Mutating a minibinder against a Streptomyces DUF4232 protein

The target was a DUF4232 domain-containing protein from Streptomyces, possibly just one domain of it.

Target sequence: MKPNRTRAALAALAATGLLASGCAQTAGSRMDGQGQMAANGTDGTPWCATSDLSASLRQLNPAAGNRYTVLVLTNTSGHSCRTQGWPGLQLVDADGRNLHTMVIRDRSRTPKQLTLTPGDSAWSGLHTSQVPGEADPVDGGCRPEPERLEVIPPDSRTRLEVAWVAGEVCNCGRIDAWPLREGWGPRD

Starting binder, 91 residues: MTEEEKAIDKELKKLIPEIKEPIVEIIIKISPEIIKSPSFAEHIYRLFEDNGFDILVFEIILPASEEEKKELKEEEEVNEYKLRILVEKRK

Folding the sequences together gives this model.
Amino acid sequence: MKPNRTRAALAALAATGLLASGCAQTAGSRMDGQGQMAANGTDGTPWCATSDLSASLRQLNPAAGNRYTVLVLTNTSGHSCRTQGWPGLQLVDADGRNLHTMVIRDRSRTPKQLTLTPGDSAWSGLHTSQVPGEADPVDGGCRPEPERLEVIPPDSRTRLEVAWVAGEVCNCGRIDAWPLREGWGPRD
Amino acid sequence: MTEEEKAIDKELKKLIPEIKEPIVEIIIKISPEIIKSPSFAEHIYRLFEDNGFDILVFEIILPASEEEKKELKEEEEVNEYKLRILVEKRK
Repeated sequence: MKPNRTRAALAALAATGLLASGCAQTAGSRMDGQGQMAANGTDGTPWCATSDLSASLRQLNPAAGNRYTVLVLTNTSGHSCRTQGWPGLQLVDADGRNLHTMVIRDRSRTPKQLTLTPGDSAWSGLHTSQVPGEADPVDGGCRPEPERLEVIPPDSRTRLEVAWVAGEVCNCGRIDAWPLREGWGPRD
Repeated sequence: MTEEEKAIDKELKKLIPEIKEPIVEIIIKISPEIIKSPSFAEHIYRLFEDNGFDILVFEIILPASEEEKKELKEEEEVNEYKLRILVEKRK
């Protein structure tokens, strides 16, 4: 059980778990939601804060109706920090409005804890579809093409931004995301 | 909407007026059927936006893989689907 995530620890059903989560976040939270999630891990190295990282996004070779991109988070700070898990992702249109985005944490690969020294990178593979699904118009386009991707590093609540490069995202903005892995990811 | 989606909607409508913090994380146990309903995500975005919030993260957390279970203690939650919503109050 993770104490700082005790919202579900009360053996809560959906309603009780929701209330417990809200109480923990609303009642005891001095959290302004920015930078306060960075805490030391098991070996004394702090978790990477958003301010420690920069993001870039590059597209791999597309397949018919599929788009594959590599999100890279680089430690641009002067200290080592740890990261583990999936980035939070939100698509944004040209007017700065949130597009509906549903992220699936792809757990076919096990998340591993990574230590990023200054200059090191971690990557997350992203998959999106340009083929309309059951919830999209049959002969219309999907959602408006995103302009930017907002990225919240694991265990953070503040965001980075990168330009979006992979075109329309069908299925109500569905993104399947791999957990972060060491390095820059595949080139193609 | 399905009965599960209606139940989630009802509970969120009760919770939203009580949110006082600038950023709140909400985690809800769900069935896998929610994954098949992208229109539900659209509904939840509207619900929060109409009430003065922006969704920062809307994600489905799948059950832990067999490899992940070796790293986690056995808990009922490792076999469950969860919806994670991170919201920010507009000024």

The site centered on an exposed target strand, H100 to R105. The binder's second strand paired with it through backbone hydrogen bonds, while its third and fourth helices reached the surface on either side. All structures and binding outcomes here were predicted by computer, and none was measured. Each candidate was compared with the baseline, the best design up to that point.

Candidate 1 combined E21A, in a binder loop, with E67D, in helix 4. The original glutamates only grazed target Q25 and T110, respectively. Predicted affinity was essentially unchanged, and the starting design remained the baseline. A21 had no steady partner and D67 still brushed T110, suggesting that both positions were peripheral. The modelled pose also shifted, so small contact changes deserved caution.

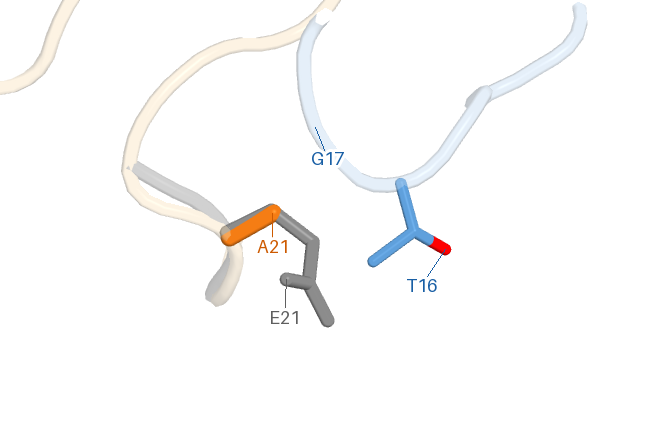
E21A near target T16 and G17, with the old binder overlaid on the new pose, the old side chain gray, the new one orange and target residues blue. The close-ups each come from a single predicted structure, whose polar contacts are dashed; the text follows the consensus of the predictions, so the two can differ.

Candidate 2 carried E11I in helix 1, where the glutamate had no consistent target contact. It came out level in the prediction and was set aside. The isoleucine only skimmed target L13, probably burying too little surface to matter.

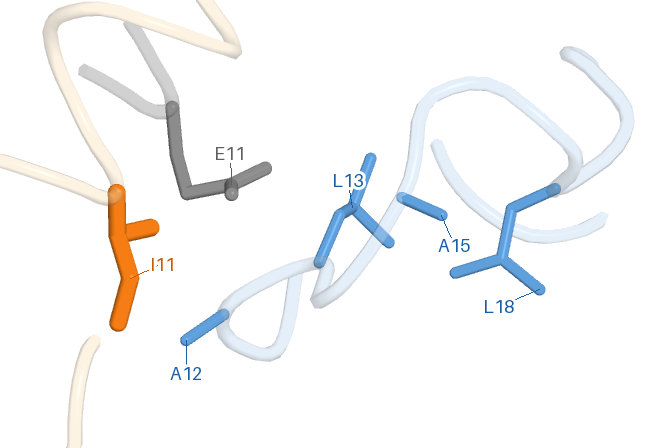
E11I with target A12, L13, A15 and L18.

Candidate 3 introduced Y45F in helix 3. The tyrosine lay against target H100 and hydrogen-bonded to Q90 and the T101 backbone. The prediction showed no real difference, so tyrosine stayed. Lacking the hydroxyl, F45 lost those bonds but packed against H100, T101 and C172, while binder E59 stopped packing against target R105. Nonpolar contact may have compensated for the polar losses.

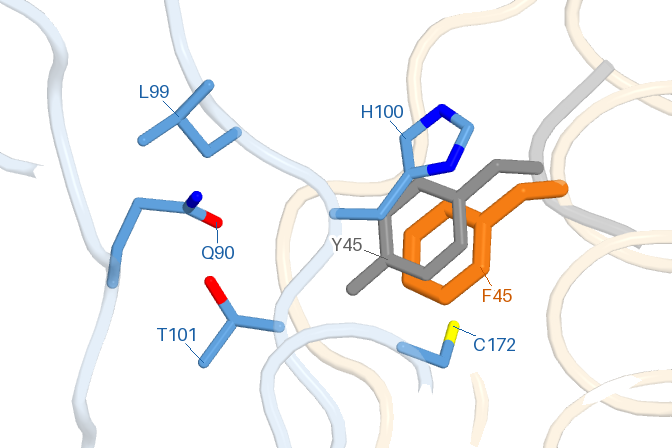
Y45F among target Q90, L99, H100, T101 and C172.

Candidate 4 made the mutation L15F in helix 1, at a leucine with no stable hold on the target. Predicted affinity stayed about where it was, as did the baseline. The phenylalanine found no partner either, so its larger ring apparently added nothing to the interface.

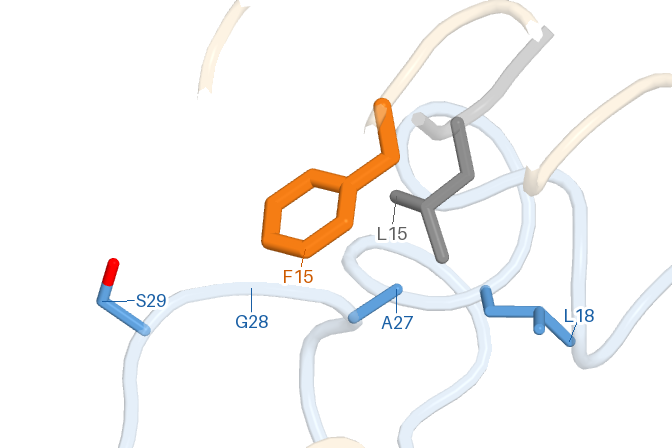
L15F with target L18, A27, G28 and S29.

Candidate 5 carried E71T in helix 4, replacing a glutamate that just reached target T110. It was predicted neither to stabilize nor to destabilize the complex and was not retained. The shorter threonine lost that contact, which had probably contributed little.

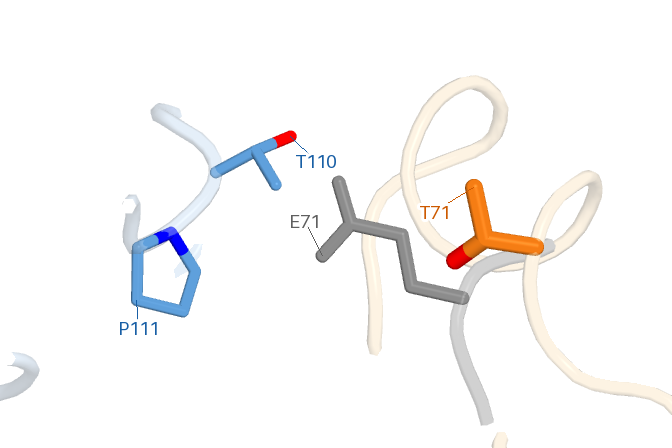
E71T beside target T110 and P111.

Candidate 6 paired E42M and R46D in helix 3. E42 rested on target H100 and formed a salt bridge with R143, whereas R46 had no steady contact. Predicted affinity increased, and this became the baseline. M42 gave up the salt bridge but packed against both H100 and C172, and D46 hydrogen-bonded to H100. Binder E49 gained a hydrogen bond to target N98, Y45 moved its backbone partner from target T101 to L99, and P38 lost contact with target A135. A flexible nonpolar side chain and a short hydrogen-bond acceptor plausibly suited the histidine's surroundings, but neither mutation was tested alone, so the credit belonged to the pair.

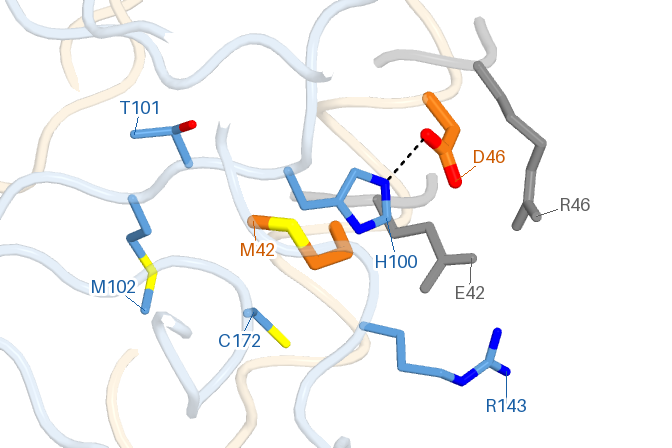
E42M and R46D around target H100, T101, M102, R143 and C172.

Candidate 7 combined I27T in strand 1 with E59Q in strand 2. I27 lightly touched target A11, while E59 packed against V103 and R105 and formed a salt bridge with the latter. The prediction put it on a par with the baseline, and neither mutation was kept. T27 had no regular contact. Q59 preserved the packing and hydrogen-bonded to R105 and the P87 backbone, so neutral polar bonds may have stood in for the charge pair.

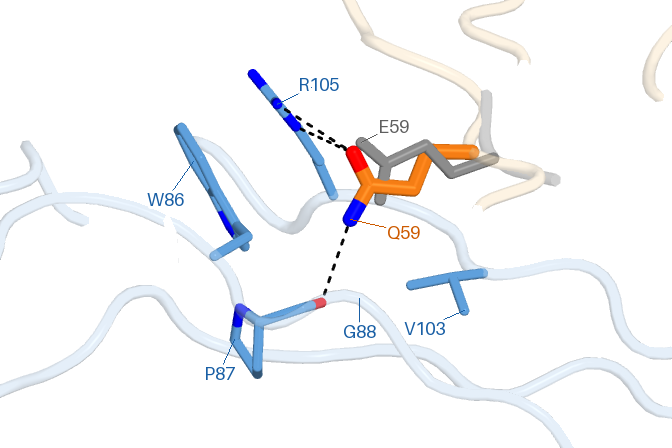
E59Q with target W86, P87, G88, V103 and R105.

Candidate 8 introduced L62P in the loop after strand 2. The leucine packed against target I104, and its backbone hydrogen-bonded to R107. The mutation was predicted to stabilize the complex and joined E42M and R46D in the baseline. P62 kept the backbone bond and lay against R105 and R107 instead of I104, while binder P38 regained target A135. Proline restricts backbone rotation, so it may have held the end of the strand in a shape that fitted the target.

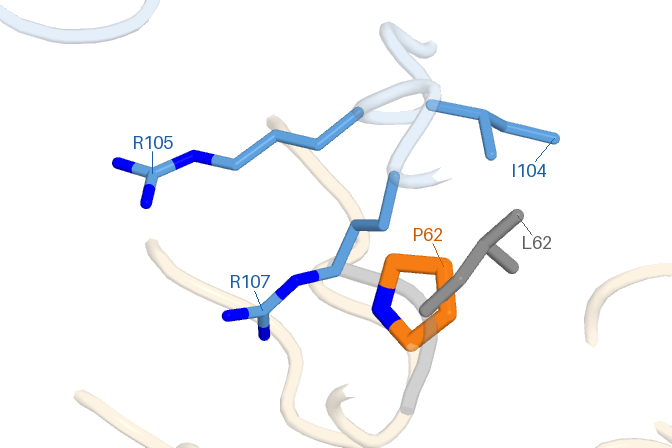
L62P beside target I104, R105 and R107.

Candidate 9 joined V24A in strand 1 to A64L in a loop. V24 made glancing contact with target C23, as did A64 with R107. Predicted affinity held steady, leaving the baseline in place. L64 packed against R107, but A24 lost its contact and binder P38 slipped off target A135. The gains and losses may have cancelled, or all may have been minor.

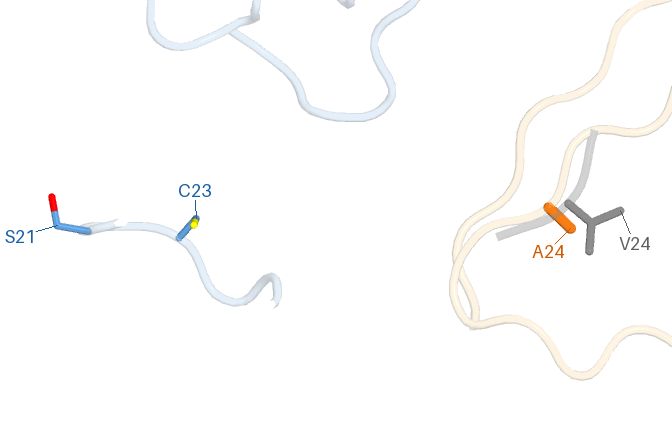
V24A near target S21 and C23.

Candidate 10 carried Y45M. In this baseline the tyrosine packed against target H100 and hydrogen-bonded to Q90 and the L99 backbone. The candidate came out neither ahead nor behind in the prediction and was dropped. M45 spread across H100, T101, M102 and C172, while binder P38 lost C172. As with phenylalanine, broader packing seemed to substitute for hydrogen bonding, implying that a ring was not essential either.

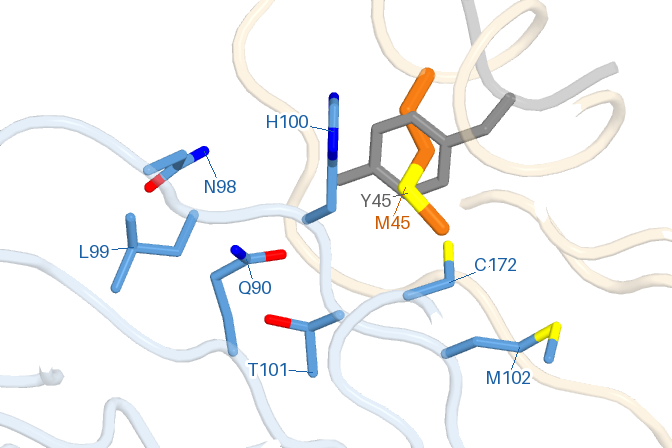
Y45M among target Q90, N98, L99, H100, T101, M102 and C172.

Candidate 11 made the mutation I23N in strand 1, where the isoleucine leaned on target R157. No appreciable change in affinity was predicted, and isoleucine was retained. The asparagine leaned on R157 too, suggesting that this contact did not require a hydrophobic side chain.

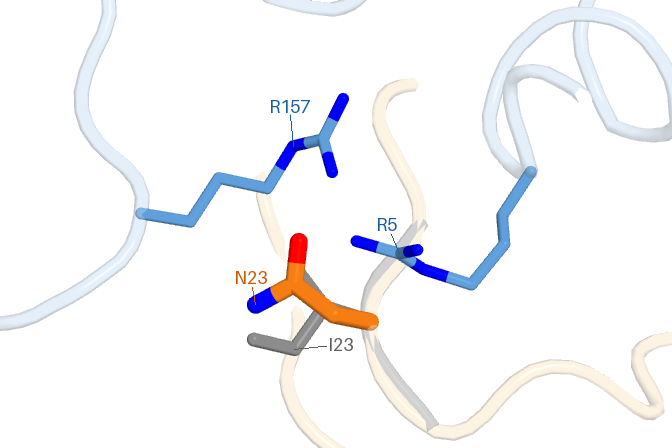
I23N near target R5 and R157, with the old binder overlaid on the new pose.

Candidate 12 introduced I60L in strand 2. The isoleucine packed against target M102 and I104, and its backbone paired with V103 and R105. The complex was predicted to be about as stable as before, so the baseline stood. L60 kept the pairing and I104 but lost M102, and binder P38 lost target C172. The intact backbone bonds probably mattered more than the branching of the side chain.

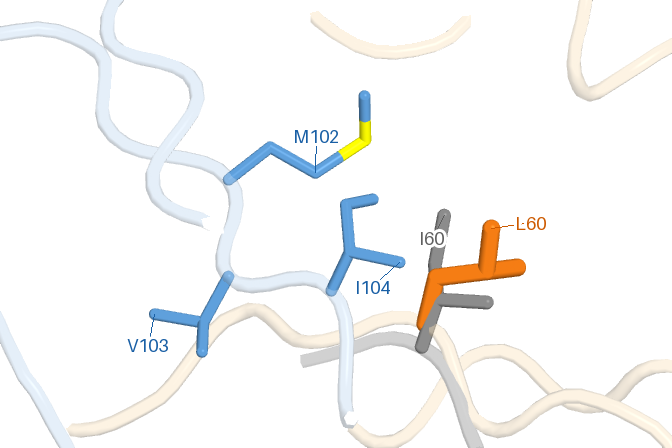
I60L against target M102, V103 and I104.

Candidate 13 carried L15I, at the helix 1 leucine that lacked a lasting target contact. It tied with the baseline in the prediction and was not adopted. I15 merely brushed target A8. Together with L15F, this suggested that the position had little influence on the interface.

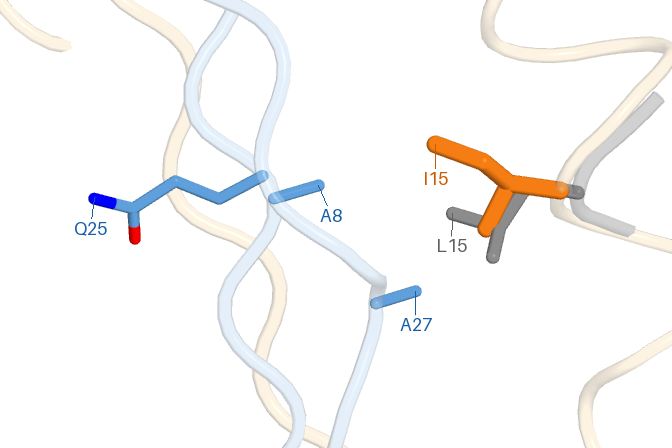
L15I with target A8, Q25 and A27, with the old binder overlaid on the new pose.

Candidate 14 combined K10E in helix 1 with V57S in strand 2. K10 had no steady contact, and V57 sat against target G88. Predicted affinity hardly moved, and the baseline was kept. E10 also lacked a partner, while S57 stayed on G88 and hydrogen-bonded to the L89 backbone. Binder M42 gained packing against target M102, and E59 lost its packing against R105, possibly offsetting the gains.

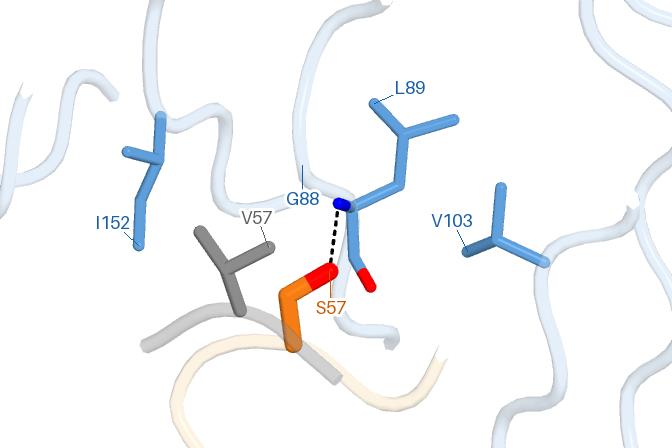
V57S with target G88, L89, V103 and I152.

Candidate 15 carried V57S alone, again replacing the valine on target G88. The prediction was once more a draw, so valine stayed. The L89 bond and the changes at binder M42 and E59 all recurred, indicating that they came with the serine and that K10E had masked no benefit. A hydroxyl must shed water to form such a bond, which may have limited its value.

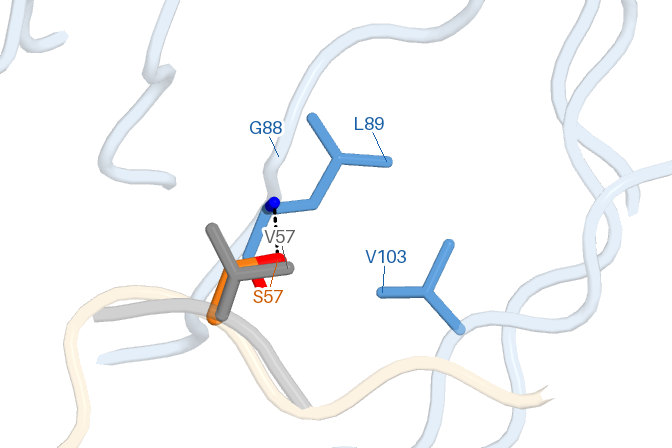
V57S with target G88, L89 and V103, with the old binder overlaid on the new pose.

The best design was candidate 8, carrying E42M, R46D and L62P. It came out far ahead of the start in the prediction, with a confidently modelled interface.

Final sequence: MTEEEKAIDKELKKLIPEIKEPIVEIIIKISPEIIKSPSFAMHIYDLFEDNGFDILVFEIIPPASEEEKKELKEEEEVNEYKLRILVEKRK

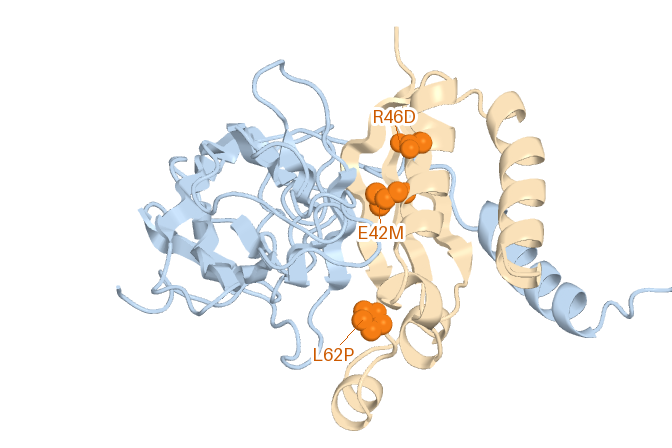
The final complex, with the target pale blue, the binder pale orange and the side chains that differ from the start as orange spheres.

The predictions favored a binder whose strand paired with target V103 and R105, with hydrophobic side chains at binder 58 and 60 covering target M102 and I104. Proline was preferred to leucine at binder 62, beside target R105 and R107. Around target H100, the preferred combination was nonpolar M42 with a short acceptor, D46, supported by P38 against target C172 and E49 bonded to target N98. Position 45 accepted tyrosine, phenylalanine or methionine, all bulky enough to lie on H100. Binder E59, E68 and E88 met target R105, R107 and R159 with opposite charges, although glutamine appeared adequate at 59.

No candidate was clearly worse in the prediction, so the evidence on what to avoid was limited to returning to E42 with R46, or to L62, and to expecting much from peripheral positions such as 11, 15, 21 and 71. Because the pose shifted in every candidate, an isolated new contact was weak evidence. The predicted gains came from fitting the binder around H100 and R107, at the two ends of the paired strand.